The target is a carboxypeptidase regulatory-like domain-containing protein from a Flavobacteriales bacterium, and the sequence may represent just one domain of it. The site is a surface of strands and their adjoining loops, engaged here by an antibody Fv. All structures and changes in binding come from prediction, not experiment.

Target: MIRSLPFLFLLVPLSALRAQDTLRVQVYGAVVHAVTDLPVLEALVEWYDADGHRQAVNQTNNEGRYAFFVRTTGELELRVSENGFEPYNERLSVTPGESAREFTIRLVPK

Starting Fv: VH: EVQLQESGAELMKPGASVKISCKATGYDITDYHIEWIKQRPGHSLEWIGEIDPSNGIAYYNEKVKGKVTFTADASSNTAYMQLSSLTSEDSAVYYCARLDKNNVYWGQGTTLTVSS VL: DIELTQSPATLSVTPGDSVSLSCRASQSVVGALHWYQQKSHESPRLLIKYATRLISGIPSRFSGSGSGTDFTLSINSVETEDFGVYFCQQLDSKPFTFGGGTKLDIK

Predicted structure:
């Protein structure tokens, strides 16, 4: 008389290692006048995390270019401003495995 | 003229709490973040965090976690920093500041002395 | 956290000398670096924004250079009012850390 043993199942879920917050993704590009395509110098470039915390305060250089490092994955809000322009806001998503993202910003004159 | 005027010097006992004010004049405080900076005697500047006065969202340096609380009052155009459970390590000058695209505006500093 | 290492810690000079102060970041801050001057019993004063941009009203003997991790504040022909402590601050990643300072002393 052989008793059936319940099969021993060892359900090992695939280990979902959390993405490391040490990730550094460079977000960079130009800030230009939406009509003339001329570079916008000294424009304020900020980014905010999903909780509304300001993460960086940057400014476009003498070529109208910016760069910053995003150290977390997920949603962020890019804010760009300069006198004489409408405020610019953009939501971006940063994914694991990215190393850099180019993003050109076109500021609309008031 | 943009100015940040801080409250006066404080002499406190260990374990007490203190609230430092930063009154803005020349602009609406809700238009800019307020930075808070600590400077112990003979030490460098330490950025301790910032608040967005328009919505009250604050960020704290991990080094001051549980020690400080930032608030702001739009009707009085004033930001506040409260320090709790004071120790001698909290003795410092505390600055408020406003980062602007063109400059940085500093308060005059508030000297806090914590002694038994 | 991004560490900023300033060197030298103290620099003793005679008025008229030209000097360079170093600020090195543990990670790239691109160009998001400010330079401040602090005189005894005073609040800091912004000299240079974003590594290279001289603040209105600051004497032209001050200049800033560098990007990434290596930054320099230069003072051509130091004047007596220039003595004090100089700090760098990065704004690329919070916490927005400061360097340890360089004290500029009269010899």
């Amino acid at each position: 008389m052989i008793r059936s043993l319940p099969f021993l199942f060892l359900l090992v879920p695939l280990s979902a290692l959390r993405a490391q917050d040490t990730l550094r993704v460079q977000v960079y590009g130009a800030v230009v006048h939406a009509v003339t395509d001329l570079p916008v110098l000294e424009a304020l470039v900020e980014w905010y995390d999903a909780d509304g915390h300001r993460q960086a305060v940057n400014q476009t250089n003498n070529e109208g270019r910016y760069a910053f490092f995003v150290r977390t994955t997920g949603e962020l809000e890019l804010r760009v401003s300069e006198n004489g322009f409408e405020p610019y806001n953009e939501r971006l998503s940063v994914t694991p495995g990215e190393s850099a993202r180019e993003f050109t910003i076109r500021l609309v004159p008031k | 003229e943009v100015q940040l005027q801080e409250s006066g010097a404080e002499l406190m006992k260990p374990g007490a709490s203190v609230k430092i004010s930063c009154k803005a004049t020349g602009y609406d405080i809700t238009d800019y973040h307020i930075e808070w900076i600590k400077q112990r005697p003979g030490h460098s500047l330490e950025w301790i965090g910032e608040i967005d006065p328009s919505n009250g969202i604050a960020y704290y340096n991990e080094k001051v976690k549980g020690k400080v609380t930032f608030t702001a009052d739009a009707s009085s155009n004033t930001a506040y920093m409260q320090l709790s459970s004071l120790t001698s390590e909290d003795s410092a000058v505390y600055y408020c500041a406003r980062l602007d695209k063109n400059n940085v505006y500093w308060g005059q500093g508030t000297t806090l002395t914590v002694s038994s | 956290d991004i560490e900023l290492t300033q060197s030298p810690a103290t620099l003793s000079v005679t008025p008229g000398d030209s000097v360079s102060l170093s600020c090195r970041a543990s990670q790239s801050v691109v160009g998001a670096l400010h330079w401040y001057q602090q005189k005894s019993h005073e609040s800091p004063r912004l000299l240079i924004k974003y590594a290279t941009r001289l603040i209105s009203g600051i004497p032209s003997r001050f200049s800033g250079s560098g990007s990434g991790t290596d930054f320099t504040l230069s003072i051509n022909s130091v004047e007596t009012e220039d003595f004090g402590v100089y700090f760098c601050q990065q704004l690329d990643s919070k916490p927005f850390t400061f360097g340890g300072g360089t004290k500029l002393d009269i010899k």

Numbering runs sequentially along each chain. Antibody residues are marked VH or VL, and unmarked residues belong to the target. The site centres on the strand from Q55 to Q59. VH meets the preceding loop, which carries H53 and R54, while VL covers the strand and reaches across to A67, F69 and R71.

The first mutant, VH N103T in CDR-H3, ranks level with the start. Neither side chain makes steady contact with the target, which probably explains the indifference. The starting design remains the current lead.

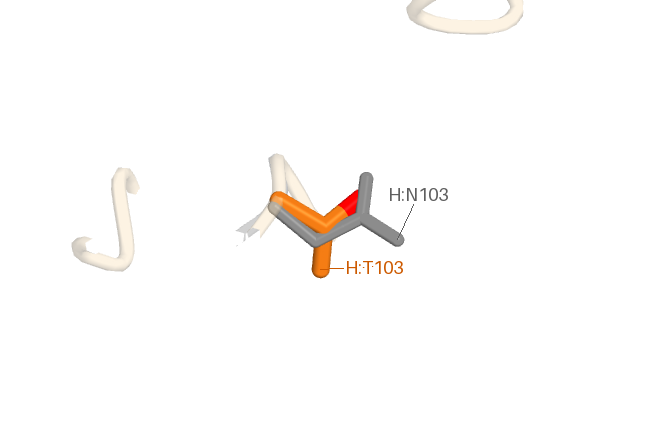
VH N103T, with the old side chain gray and the new one orange; target residues, blue in the close-ups, are too distant to be drawn here. Only one of the repeated predictions is pictured each time, with dashes for its possible hydrogen bonds; the text goes by what most predictions agree on, which may be fewer bonds.

VL R53V+L91F ranks lower. In CDR-L2, valine still rests against E42 but lacks the arginine's hydrogen bonds to Q59 and the T60 backbone. In CDR-L3, phenylalanine keeps the leucine's packing and main-chain bond with V57. Hydrogen bonds to Q55, Q59 and R71 disappear elsewhere, despite some new packing, and the cost cannot be assigned to either replacement.

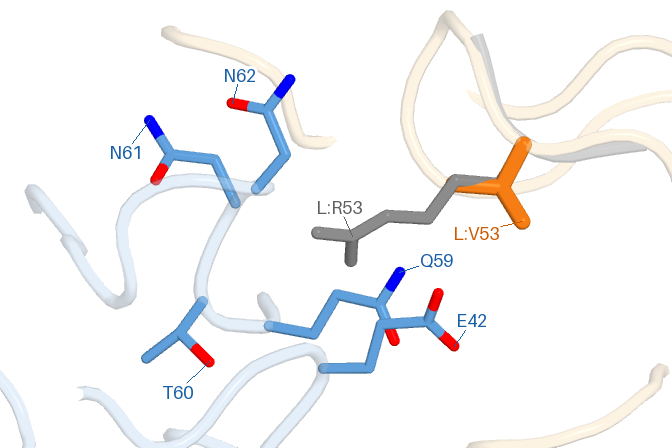
VL R53V beside E42, Q59, T60 and N62.

With VL Y50L+F96I, the design ranks far lower. The original rings, in CDR-L2 and CDR-L3 respectively, together cover Q55 through Q59, and the mutant has no reliable predicted pose. Branched aliphatic side chains may be poor substitutes for flat rings against this strand.

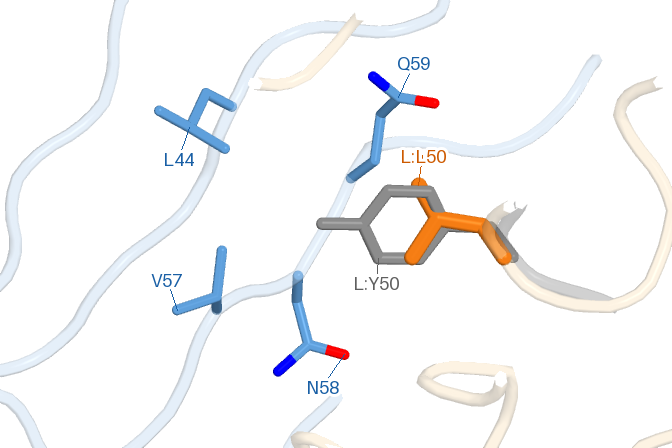
VL Y50L laid onto the earlier design's pose, near L44, V57, N58 and Q59.

VL D92Y+F96Y also ranks far lower. The tyrosine at VL 92, in CDR-L3, trades a salt bridge to R71 for packing on F68 and F69 and a hydrogen bond to the F69 backbone. VL Y96 keeps Q55 but loses A56 and V57, and VL L91 stops packing on V57 too. The lost charge pair, the looser hold on the strand, or both could be responsible.

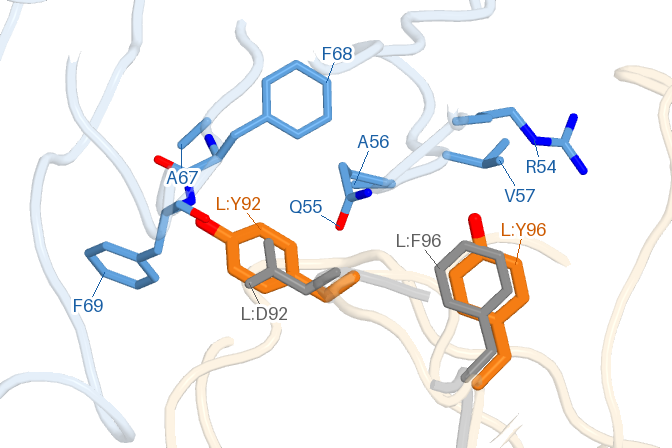
VL D92Y+F96Y with R54 to V57 and A67 to F69.

Next, VH E35K+VL Y50F ranks far lower. VH E35 in CDR-H1 forms a salt bridge with R54, and lysine puts a positive charge beside that arginine instead. VL F50 gives up the tyrosine's hydrogen bond to the V57 backbone, but keeps its packing and adds L44. Charge repulsion is the likelier culprit, though this pair alone cannot establish it.

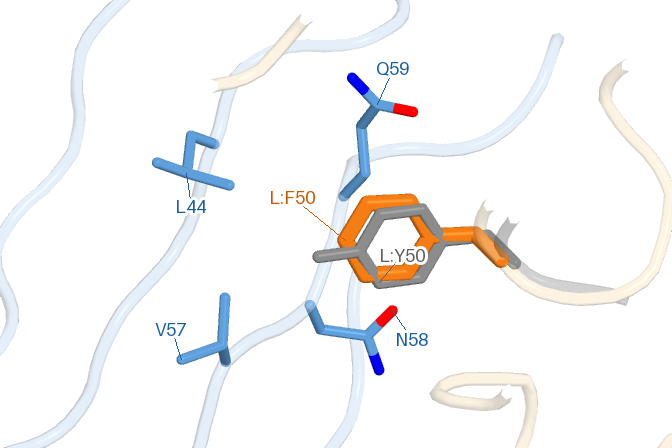
VL Y50F against L44, V57, N58 and Q59.

VL R53T leaves the ranking essentially unchanged. Threonine only grazes E42 and makes neither the Q59 nor the T60 hydrogen bond, and VL S93 loses its bond to R71. These polar contacts seem to add little on balance. The starting design is still the current lead.

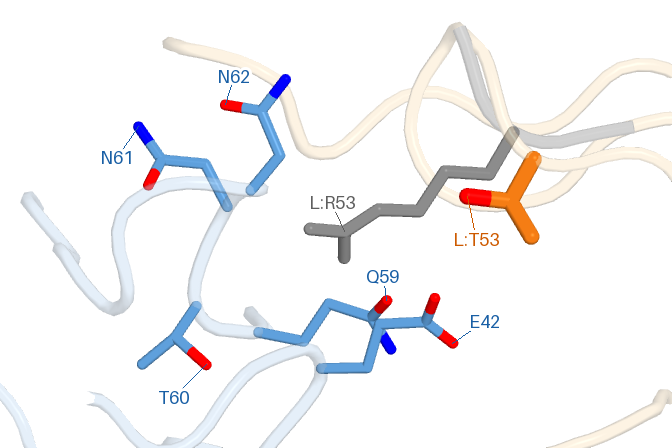
VL R53T near E42, Q59, T60 and N62.

On its own, VL Y50F ranks higher and becomes the current lead. The ring still lies across V57, N58 and Q59, although its hydrogen bond to V57 is gone, as is the one from the VH K101 backbone to Q59. Perhaps the hydroxyl's bond never repaid the cost of taking it out of water. The result also points to VH E35K as the cause of the earlier pair's fall.

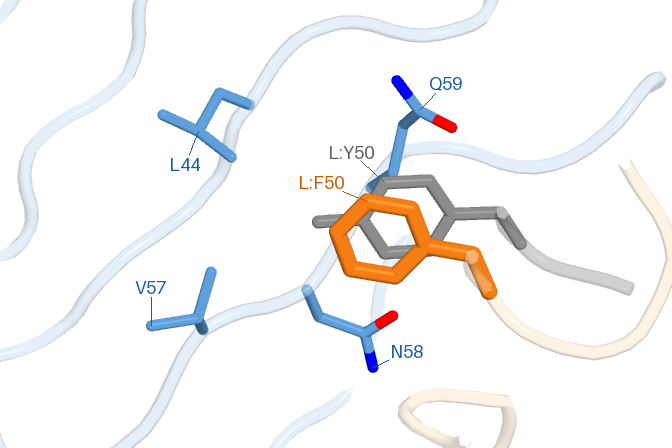
VL Y50F with L44 and V57 to Q59.

VH L99W+VL V29D ranks lower than this new lead. Both original residues make only glancing contacts. The tryptophan in CDR-H3 now packs on R54 and V57, while the aspartate in CDR-L1 pairs with R24 and R71 and touches F69. However, VL S28 comes away from F69, and VL V30 from both A67 and F69. The new contacts may come at the price of unseating CDR-L1 from this hydrophobic patch.

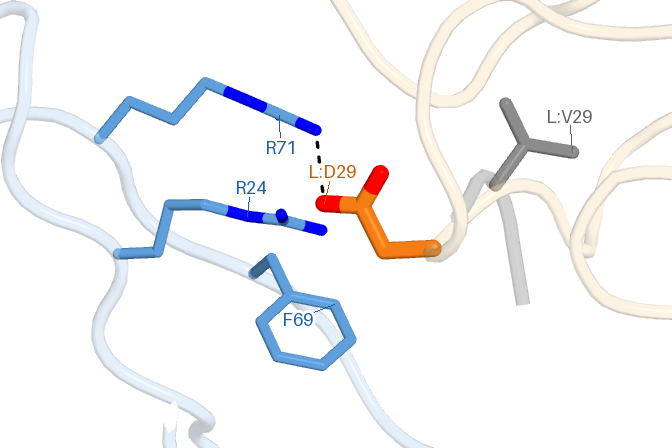
VL V29D among R24, F69 and R71.

For VL R53K, the ranking is about the same, and the current lead stays. In that lead, the arginine makes a salt bridge with E42 and hydrogen bonds to Q59, N62 and the T60 backbone. Lysine merely packs on E42, while VH L99 gains contact with V57. Again, the arginine's network looks dispensable.

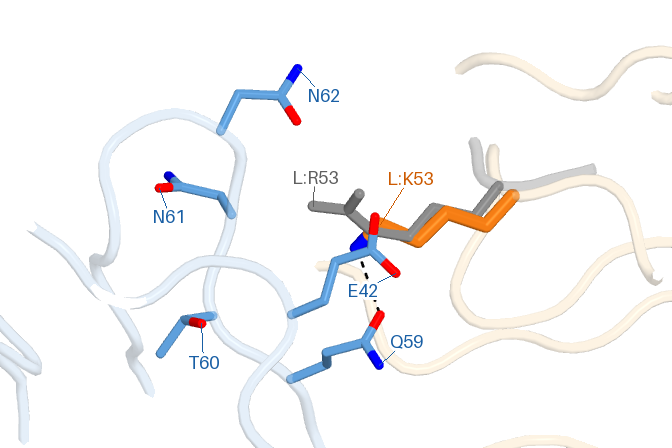
VL R53K alongside E42, Q59, T60 and N62.

VL F96K ranks far lower. The phenylalanine packs on Q55, A56 and V57, and with lysine the complex cannot be modelled with confidence. A flexible, charged side chain presumably suits this partly nonpolar surface badly, especially with R54 nearby.

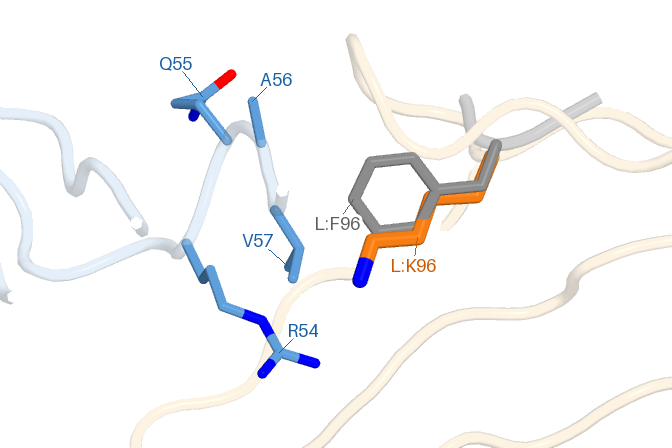
VL F96K next to R54, Q55, A56 and V57.

The mutant VL R53T+S93A ranks higher and takes over as the current lead. Threonine reduces the arginine's network to a hydrogen bond with Q59, while alanine in CDR-L3, like the serine before it, just brushes Q55 and R71. VL F50 picks up packing on L44, and VH K101 on E82. Since VL R53T was neutral in the starting design, the gain may come from the alanine or the combination, but the contacts give no clear explanation.

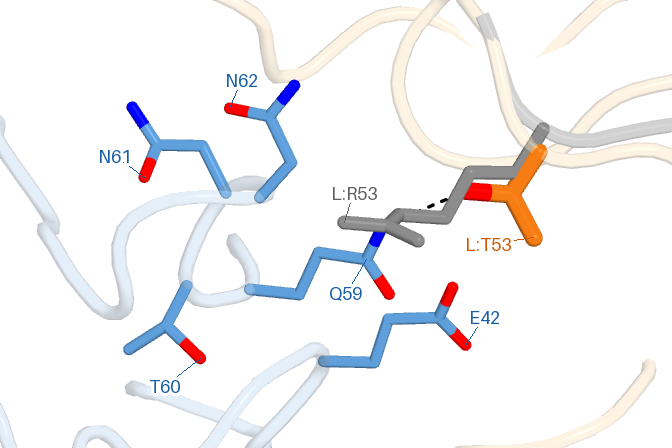
VL R53T with E42, Q59, T60 and N62.

VL F50H+D92L ranks far lower. It exchanges the phenyl ring on L44 and V57 to Q59 for a smaller, polar one, and removes the acid paired with R71. No dependable pose emerges, and either change could account for that.

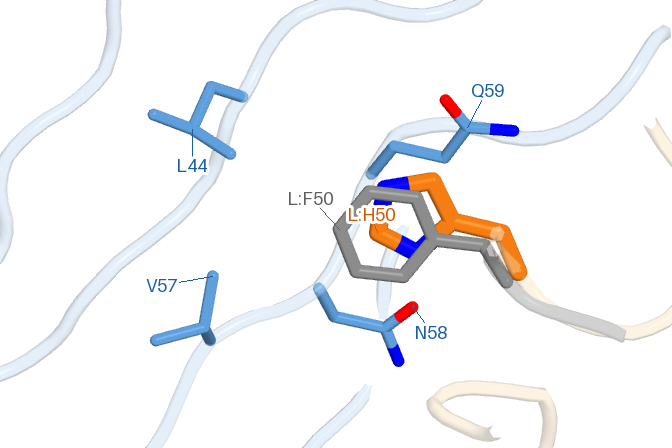
VL F50H laid onto the earlier design's pose, beside L44, V57, N58 and Q59.

With VL G31A+L91R, the design ranks lower. Alanine in CDR-L1 skims N58 as glycine does, and arginine keeps the leucine's packing and main-chain bond with V57. The losses lie elsewhere: VH K101 leaves E42 and L44, and VL A32 leaves N58. Added bulk or charge may shift the neighbouring loops, though the contacts do not show which replacement matters.

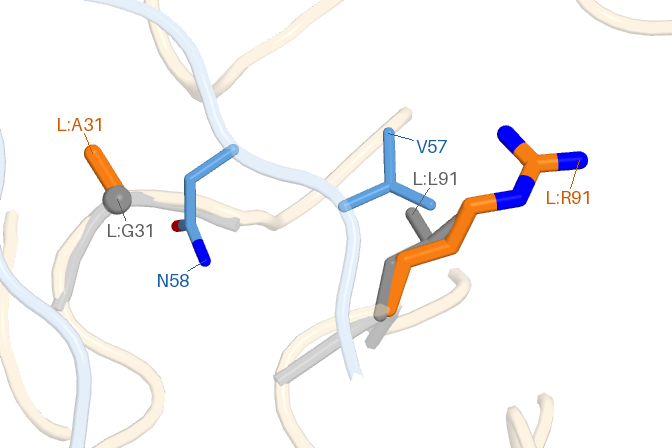
VL G31A+L91R near V57 and N58.

VL S28D+F50N ranks far lower. The aspartate in CDR-L1 keeps the serine's contact with F69 and adds a backbone hydrogen bond to R71. Asparagine bonds to N58 and touches Q59, but gives up the ring's packing on L44, V57 and N58. That lost cover is the more plausible cause, though it is not isolated.

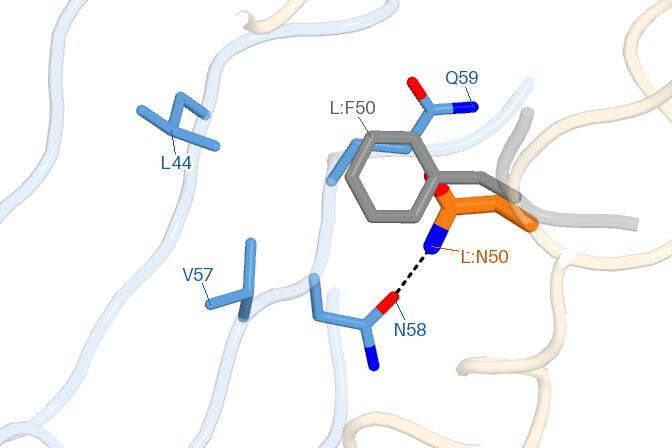
VL F50N facing L44, V57, N58 and Q59.

VL S28Q+K94V ranks higher, making it the current lead. Glutamine has only marginal contact with F69, where serine packs, and with R71. In CDR-L3, lysine packs on R54 and Q55 and bonds to the R54 backbone, whereas valine packs on Q55 and pairs with it main chain to main chain. The VL V30 backbone gains a bond to N58, while some packing on H53, L44 and E82 goes. Valine favors an extended backbone and removes a positive charge near R54, either of which could help, but the two replacements share the credit.

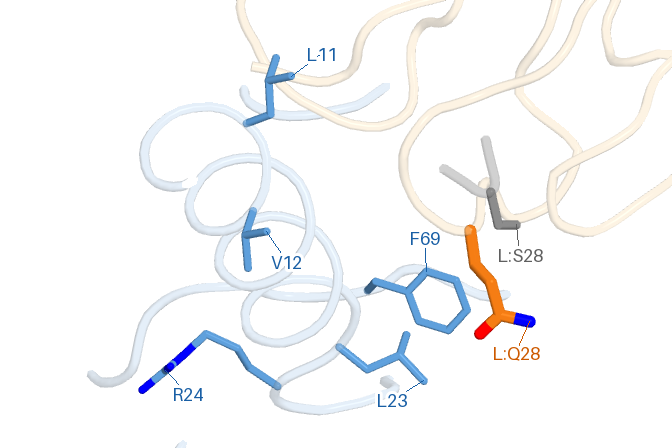
VL S28Q with L11, V12, L23, R24 and F69.

VL V30L+T53V ranks alongside the current lead and is not carried forward. Leucine keeps the valine's contacts with N58, A67 and F69 and extends to F68. VL V53 cannot make the threonine's bond to Q59, and VL A32 slips off N58. These changes may be minor, or may cancel.

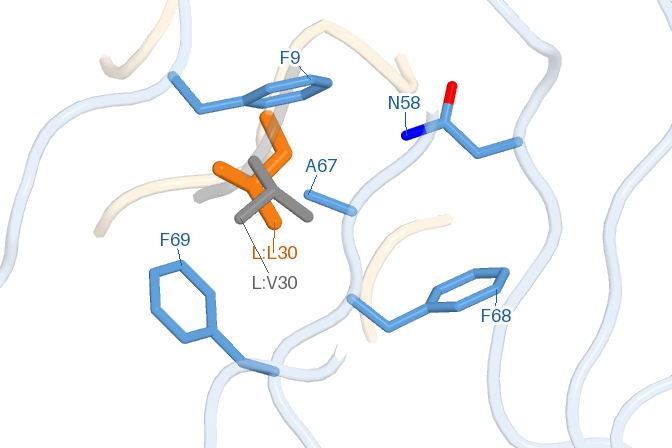
VL V30L against N58, A67, F68 and F69.

The best design overall carries VL S28Q+Y50F+R53T+S93A+K94V with VH unchanged. It ranks far higher than the start, and its interface is predicted with confidence.

Final Fv: VH: EVQLQESGAELMKPGASVKISCKATGYDITDYHIEWIKQRPGHSLEWIGEIDPSNGIAYYNEKVKGKVTFTADASSNTAYMQLSSLTSEDSAVYYCARLDKNNVYWGQGTTLTVSS VL: DIELTQSPATLSVTPGDSVSLSCRASQQVVGALHWYQQKSHESPRLLIKFATTLISGIPSRFSGSGSGTDFTLSINSVETEDFGVYFCQQLDAVPFTFGGGTKLDIK

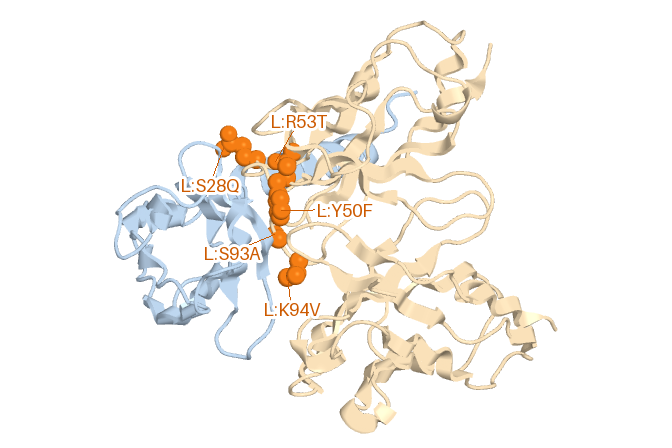
The final complex, with the target pale blue, the Fv pale orange and the replaced side chains as orange spheres.

The predictions favor a binder that covers the Q55 to Q59 strand with nonpolar side chains and pairs with its backbone. Phenylalanine is preferred at VL 50 and VL 96, with VL L91 and VL V94 making main-chain bonds to V57 and Q55. An aliphatic residue at VL 30 suits A67 and F69.

Around that core, the favored designs match the target's charges: VH E35 and VH E50 meet R54, VL D92 meets R71, and VH K101 meets E82. Of these, VH E35 has the clearest support, while VL D92 is only ever changed in pairs, and VH E50 and VH K101 go untested. VL 53 is tolerant, and threonine is enough there. The predictions argue against placing positive charge near R54, giving up either phenyl ring, or adding contacts that pull CDR-L1 off its hydrophobic patch.